Interviewer: The target is a PDZ domain-containing protein from Sphingomonadaceae: MRNGKRTTVTAVVGERPSEDKLAQFGAGPDEDFSQPGDSDSEQAATQDLGLTVQALTPSIVRQLGLPATTRGVVIAAVDQESDAGAKGLRRGDVLISANNKPTTNEAELNAAVREVKQSGRSAILLQVLRRGQQPAFIPIRLRDK

The starting design is a 70-residue minibinder: SSSISEYLAQYAEQLERAVESMLEDGFDPEEIIDIVIDMVKELFKRFGDEDVRRYLREFLRRMIKKIRSR

Computed backbone of the complex, before any changes:
Amino acid sequence: MRNGKRTTVTAVVGERPSEDKLAQFGAGPDEDFSQPGDSDSEQAATQDLGLTVQALTPSIVRQLGLPATTRGVVIAAVDQESDAGAKGLRRGDVLISANNKPTTNEAELNAAVREVKQSGRSAILLQVLRRGQQPAFIPIRLRDK
Amino acid sequence: SSSISEYLAQYAEQLERAVESMLEDGFDPEEIIDIVIDMVKELFKRFGDEDVRRYLREFLRRMIKKIRSR
Repeated sequence: MRNGKRTTVTAVVGERPSEDKLAQFGAGPDEDFSQPGDSDSEQAATQDLGLTVQALTPSIVRQLGLPATTRGVVIAAVDQESDAGAKGLRRGDVLISANNKPTTNEAELNAAVREVKQSGRSAILLQVLRRGQQPAFIPIRLRDK
Repeated sequence: SSSISEYLAQYAEQLERAVESMLEDGFDPEEIIDIVIDMVKELFKRFGDEDVRRYLREFLRRMIKKIRSR
């Protein structure tokens, strides 16, 4: 009886003790599975640019043949129907800035995209680095989702 | 000082090429102007006022020269 009365008020937020109990049988890898379907800090770049990015680790920098001092995020996937795909961005390209702000992680990239979108602009300049080339600003149109 | 000037000179060349690309991609010139303004605003946040002003003068001189040489 007690839980029923309390839950009528707080069940809207369902804030979680009951769900924690149910999850006690859950496997530890559930966090990995929840990332593709859950809200995620990288979703602005995916939704608005069609890009999936990953952290640029020293191992990835070496694999890409880039200088060890390279900082940024690395493109892991590109939606071929997006403007980024049409303009030739691809897996392994490194984004060193967006809207002239350093993009050393996914959150910084997403923040730059949100700022441009909130300003009413239709495109963002990405500064892209590819092995053996100087960085270039590539204008990428934001897409509607 | 010298390395800042080199960075801004390379930045100017990269931005100039991006403007040309946006023109070829059919962007509205007013939106291109807004994009460049936003890029410059970020430069003022990151660098000294005089360095950015020097960059802007040189960038604008080059764009004007390109217009006249058409």

How does it sit?

Designer: Two binder helices lie against the target's strands and neighbouring loops. Ala18, Met22, Ile35 and Met39 cover a hydrophobic patch formed by the target's Leu125, Phe137 and Pro139. Around it, the binder's Asp25, Asp38 and Glu42 pair with target lysines and arginines. Every residue we mention numbered above 70 is the target's; the rest are the binder's. All structures and effects here are computed predictions, with nothing measured.

Interviewer: Is Glu31Lys worth pursuing for binding?

Designer: No, it is predicted to bind far worse. Glu31 hydrogen-bonds to the target's Ser122, whereas the lysine candidate has no reliable placement. Putting a positive charge near Arg121 may be the problem.

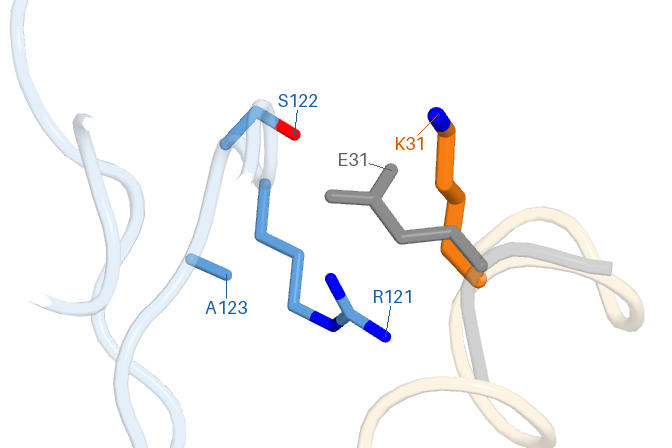
Glu31Lys beside Arg121, Ser122 and Ala123, with the old side chain gray, the new one orange and target residues blue. Dashes in these pictures mark polar contacts in a single prediction; the discussion ignores those that don't recur across predictions.

Interviewer: Does Gln14Met + Phe27Tyr + Glu31Leu improve binding, or is it a liability?

Designer: It improves predicted binding and becomes the best design so far. Met14 trades hydrogen bonds to Gln127 and Pro135 for packing from Gln127 across to Phe137. Tyr27 keeps the ring's contacts and adds hydrogen bonds to Lys87 and the Pro139 backbone. Leu31 leaves Ser122 to rest against Arg121 and Ala123. Any of these could contribute.

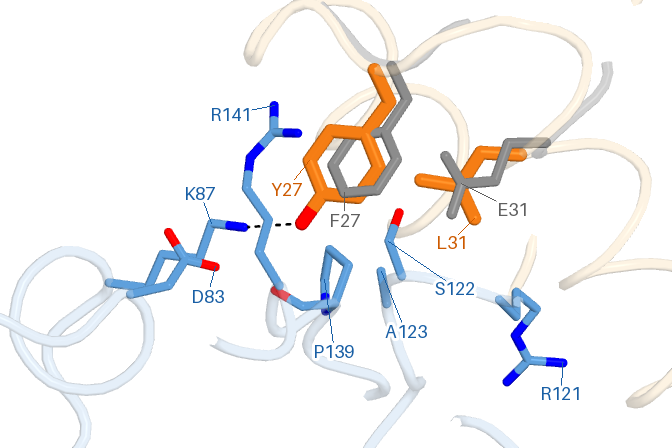
Phe27Tyr and Glu31Leu near the target's Lys87, Arg121, Ala123, Pro139 and Arg141.

Interviewer: Is Leu31Ile + Ile35Lys + Glu42Pro a stronger binder than that, or a weaker one?

Designer: Much weaker, in the prediction, with no dependable binding position. Lysine puts a charge where Ile35 meets Leu125 and Arg121, while proline removes the salt bridge to Lys101 and may distort the second helix. Their effects can't be separated.

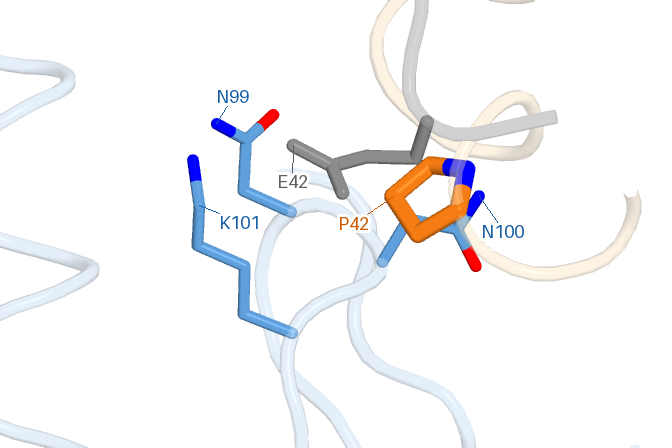
Glu42Pro overlaid on the earlier pose, beside the target's Asn99, Asn100 and Lys101.

Interviewer: What happens to binding with Tyr27Ile + Glu42Met + Arg46Ile?

Designer: It likely drops sharply. Ile27 still touches Ala123 and Arg141 but cannot make tyrosine's hydrogen bonds. Met42 loses the Lys101 salt bridge, and Ile46 gives up only a faint contact with Asn100. The lost polar pairings plausibly matter, though none is tested alone here.

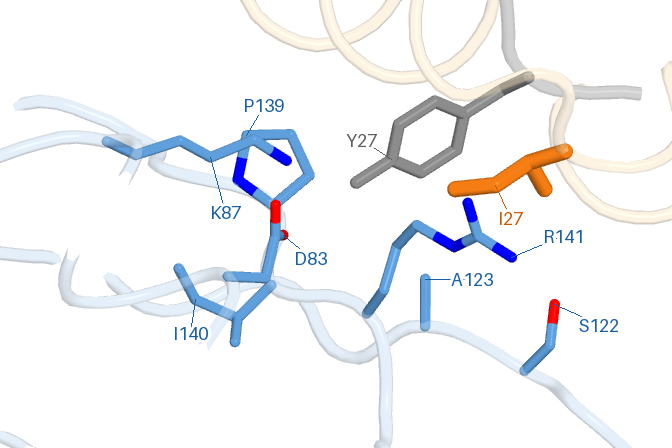
Tyr27Ile among the target's Lys87, Ala123, Pro139 and Arg141.

Interviewer: Is Met14Val + Leu31Met + Asp34Trp worth pursuing?

Designer: No, its modelled binding is far worse. The shorter Val14 no longer reaches Gln127 or Pro135, and Met31 shifts from Arg121 toward Ser122. Trp34 adds contacts with Ser119 and Gly120, so touching new residues is evidently not enough.

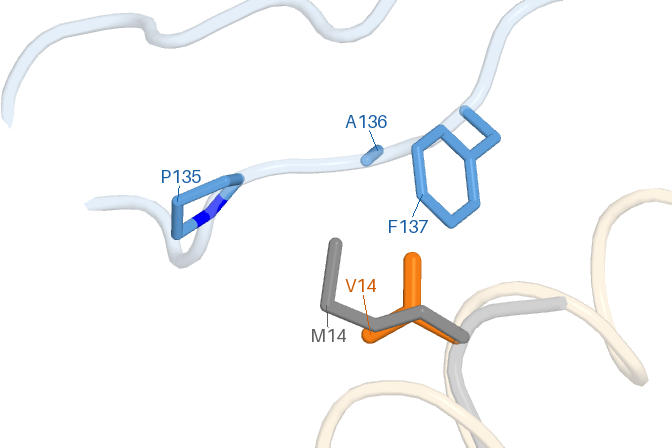
Met14Val by the target's Pro135, Ala136 and Phe137, with the old binder overlaid on the new pose.

Interviewer: Does Tyr11Leu + Leu15Ile + Glu42Arg help or hurt?

Designer: It is predicted to hurt badly, leaving the arrangement uncertain. Leu11 removes an aromatic ring from Phe137, Ile15 alters a marginal contact, and Arg42 faces Lys101 with a like charge. Repulsion is one possible contributor.

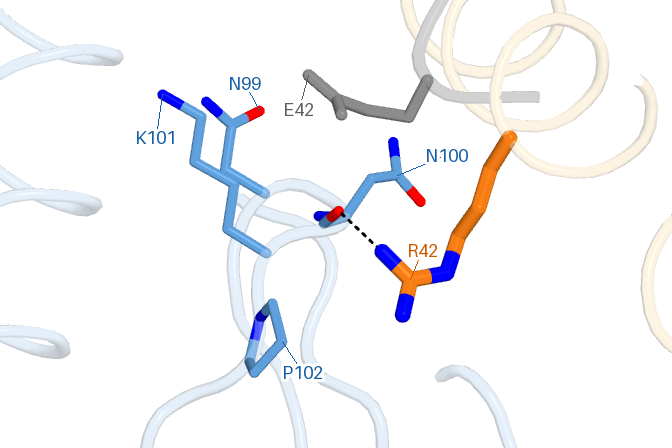
Glu42Arg near the target's Asn100, Lys101 and Pro102.

Interviewer: Is Ile35Tyr a stronger or a weaker binder?

Designer: A far weaker one, as computed, without a convincing fit. Ile35 nestles among Arg121, Ala123 and Leu125. Since this substitution stands alone, it suggests that space suits a compact hydrocarbon side chain better than a large ring with a hydroxyl.

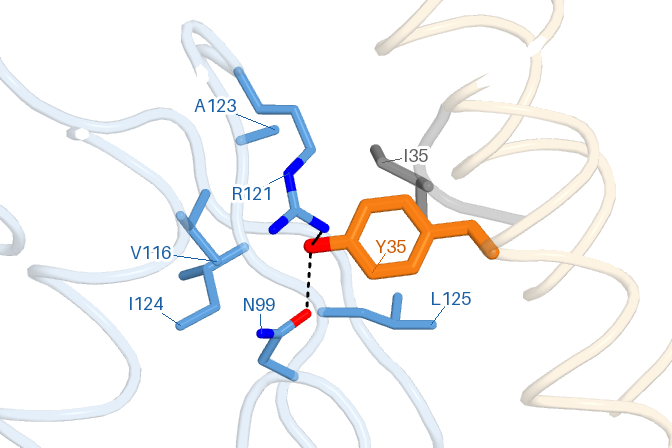
Ile35Tyr among the target's Arg121, Ala123 and Leu125.

Interviewer: What happens with Leu15Val + Met39Trp + Arg46Asn?

Designer: Binding likely falls steeply, and no trustworthy complex emerges. Leu15 and Arg46 only graze the target, whereas flexible Met39 fits against Asn99, Asn100, Leu125 and Phe137. I suspect rigid, bulky tryptophan crowds that spot, but the other changes could matter too.

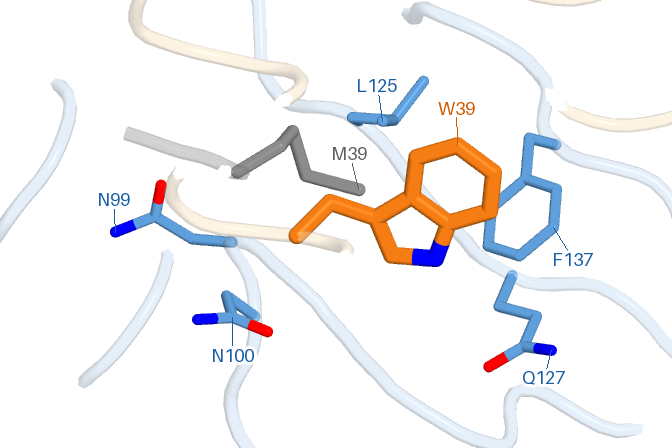
Met39Trp near the target's Asn99, Asn100, Leu125 and Phe137.

Interviewer: Is Ser21Asn worth pursuing?

Designer: Not for binding, which is predicted to stay about the same, so we keep serine. Ser21 just brushes Pro139, and asparagine makes no lasting contact. The position seems peripheral.

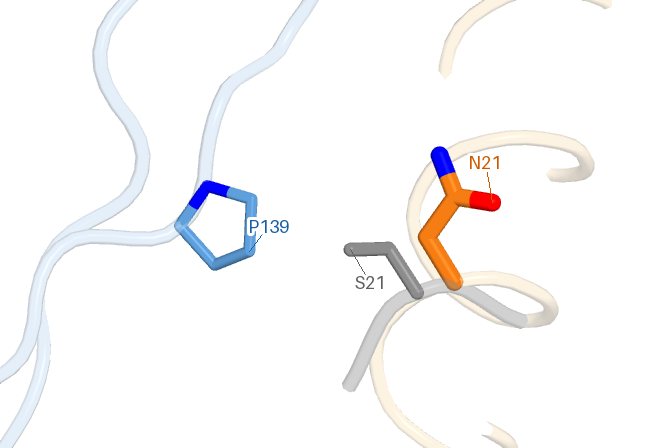
Ser21Asn beside the target's Pro139.

Interviewer: Is Glu13Arg + Asp25Glu + Asp34Glu an improvement or a liability?

Designer: A predicted improvement, and it is now the best design so far. Position 13 stays off the target. Glu25 keeps the salt bridges to Lys87 and Arg141 but loses a backbone hydrogen bond, and Glu34 has less contact with Arg121. Tyr27's hydrogen bond to Pro139 also goes. The contacts don't explain this gain.

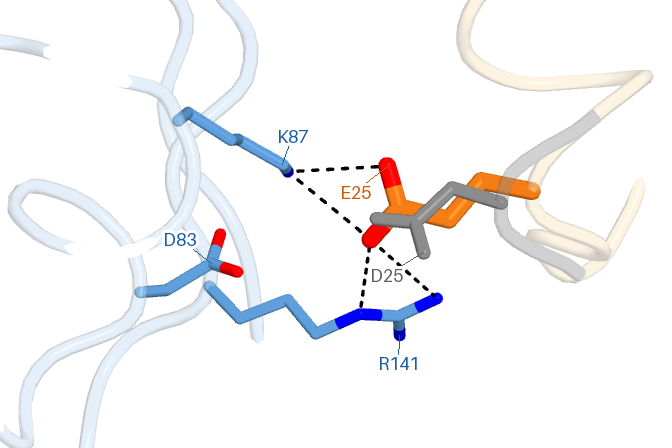
Asp25Glu near the target's Asp83, Lys87 and Arg141.

Interviewer: Compared with that, is Leu31Asn stronger or weaker?

Designer: Weaker, by prediction. Leucine lies against Arg121, while asparagine only skims Ser122. An arginine's long hydrocarbon stem offers a packing surface, which a short polar side chain probably uses poorly.

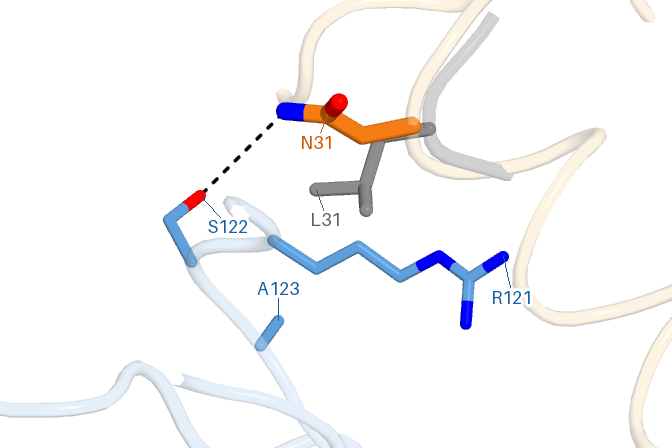
Leu31Asn beside the target's Arg121, Ser122 and Ala123.

Interviewer: What happens to binding with Tyr11Trp + Met39Lys + Glu42Pro?

Designer: It likely plummets, with no credible docking arrangement. Trp11 enlarges the ring beside Phe137, Lys39 brings charge to the hydrophobic Leu125 and Phe137, and Pro42 again threatens the helix. Any could be responsible.

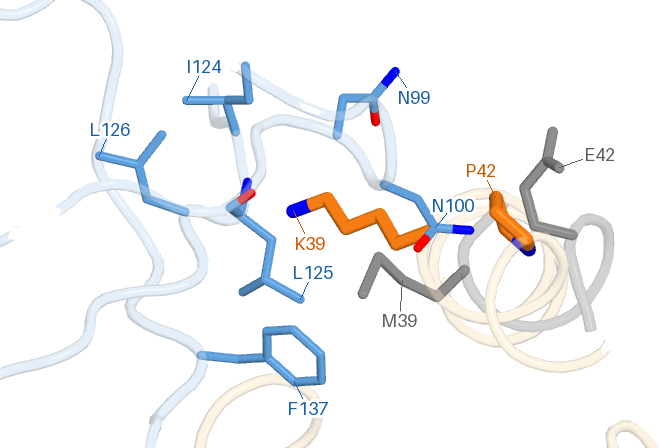
Met39Lys and Glu42Pro overlaid on the earlier pose, near the target's Asn100, Leu125 and Phe137.

Interviewer: Is Tyr27Lys worth pursuing?

Designer: No, it is expected to bind far worse, and its placement is unresolved. Tyr27 hydrogen-bonds to Lys87 and rests against Ala123, Pro139 and Arg141. Lysine probably both loses that ring packing and repels the two positive neighbours.

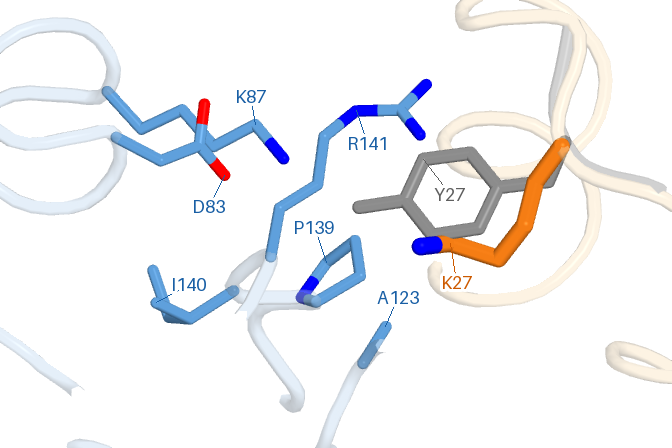
Tyr27Lys overlaid on the earlier pose, among the target's Lys87, Ala123, Pro139 and Arg141.

Interviewer: Does Tyr11Phe improve binding, or is it a liability?

Designer: It greatly improves modelled binding and becomes the best design so far. Removing the hydroxyl sacrifices a hydrogen bond to Asn100, but the ring stays against Phe137. Elsewhere, Met22 gains contact with Leu125, Ile35 with Arg121, and Glu42 with Lys101. Perhaps the helices settle better without the hydroxyl.

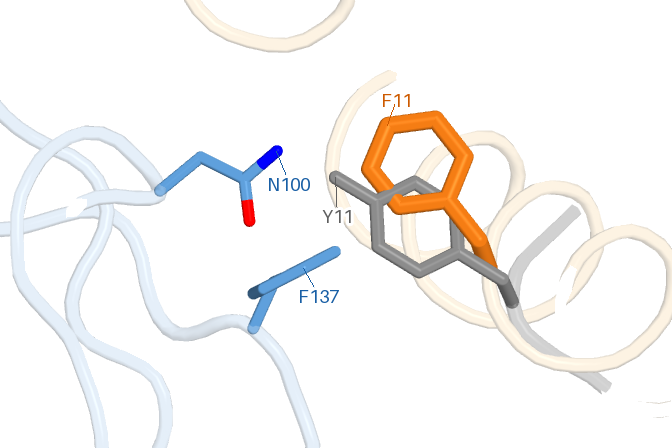
Tyr11Phe beside the target's Asn100 and Phe137.

Interviewer: Is Phe11Ile + Leu15Met + Met22Val stronger or weaker than that?

Designer: Predicted to be far weaker, with no secure fit. Phe11 and Leu15 both touch Phe137, and Met22 spans Leu125 and Pro139. The replacements are all hydrophobic, so shape and reach probably matter, though no single substitution can be blamed.

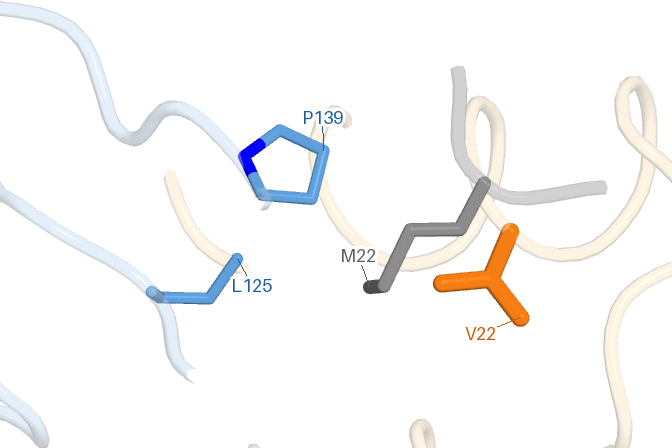
Met22Val overlaid on the earlier pose, by the target's Leu125 and Pro139.

Interviewer: What happens with Leu15Gln + Ala18Glu + Asp38Ala?

Designer: Binding likely declines drastically, and the binder has no well-defined seat. Gln15 and Glu18 bring polar and charged groups to the hydrophobic patch, where little Ala18 sits against Leu125 and Phe137. Ala38 also removes the Arg121 salt bridge. All three may contribute.

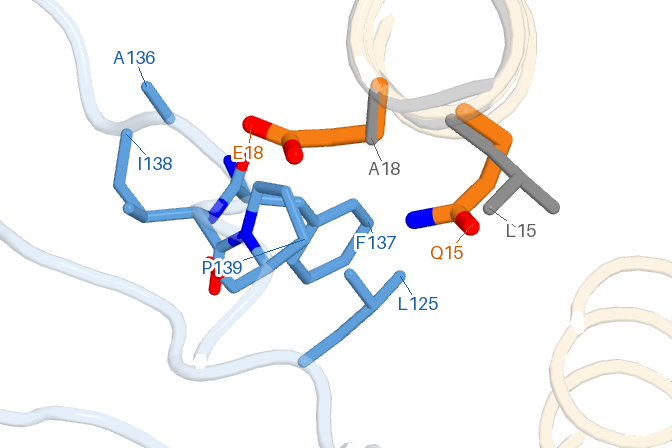
Ala18Glu and Leu15Gln overlaid on the earlier pose, near the target's Leu125, Phe137 and Pro139.

Interviewer: Which design is best overall?

Designer: The one carrying Tyr11Phe + Glu13Arg + Gln14Met + Asp25Glu + Phe27Tyr + Glu31Leu + Asp34Glu. It is predicted to bind far better than the start, with a confidently modelled interface. Its sequence is: SSSISEYLAQFARMLERAVESMLEEGYDPELIIEIVIDMVKELFKRFGDEDVRRYLREFLRRMIKKIRSR

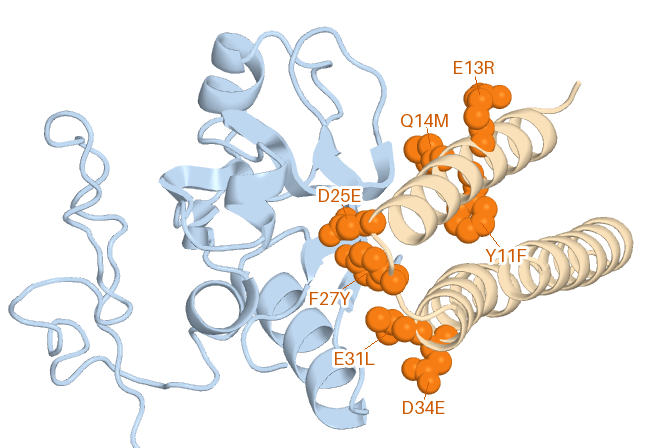
The final complex, with the target pale blue, the binder pale orange and side chains that differ from the start as orange spheres.

Interviewer: So what does this target want from a binder?

Designer: The predictions favor close hydrophobic cover of its Leu125, Phe137 and Pro139, supplied by the binder's Phe11, Met14, Leu15, Ala18, Met22, Ile35 and Met39. Single substitutions give the clearest preferences: phenylalanine over tyrosine at 11, isoleucine over tyrosine at 35, leucine over asparagine at 31 beside Arg121, and tyrosine over lysine at 27.

Around that core, they favor acidic residues facing the target's positive ones: Glu25 toward Lys87 and Arg141, Asp38 toward Arg121, and Glu42 toward Lys101. Those pairings, like several core residues, are only changed in combinations, so their individual importance is less certain.

They disfavor lysine at 27 or 31, near the target's positive charges, and a bulky ring at 35. More tentatively, they argue against charge or extra bulk in the core, shortening its methionines, and proline in the second helix.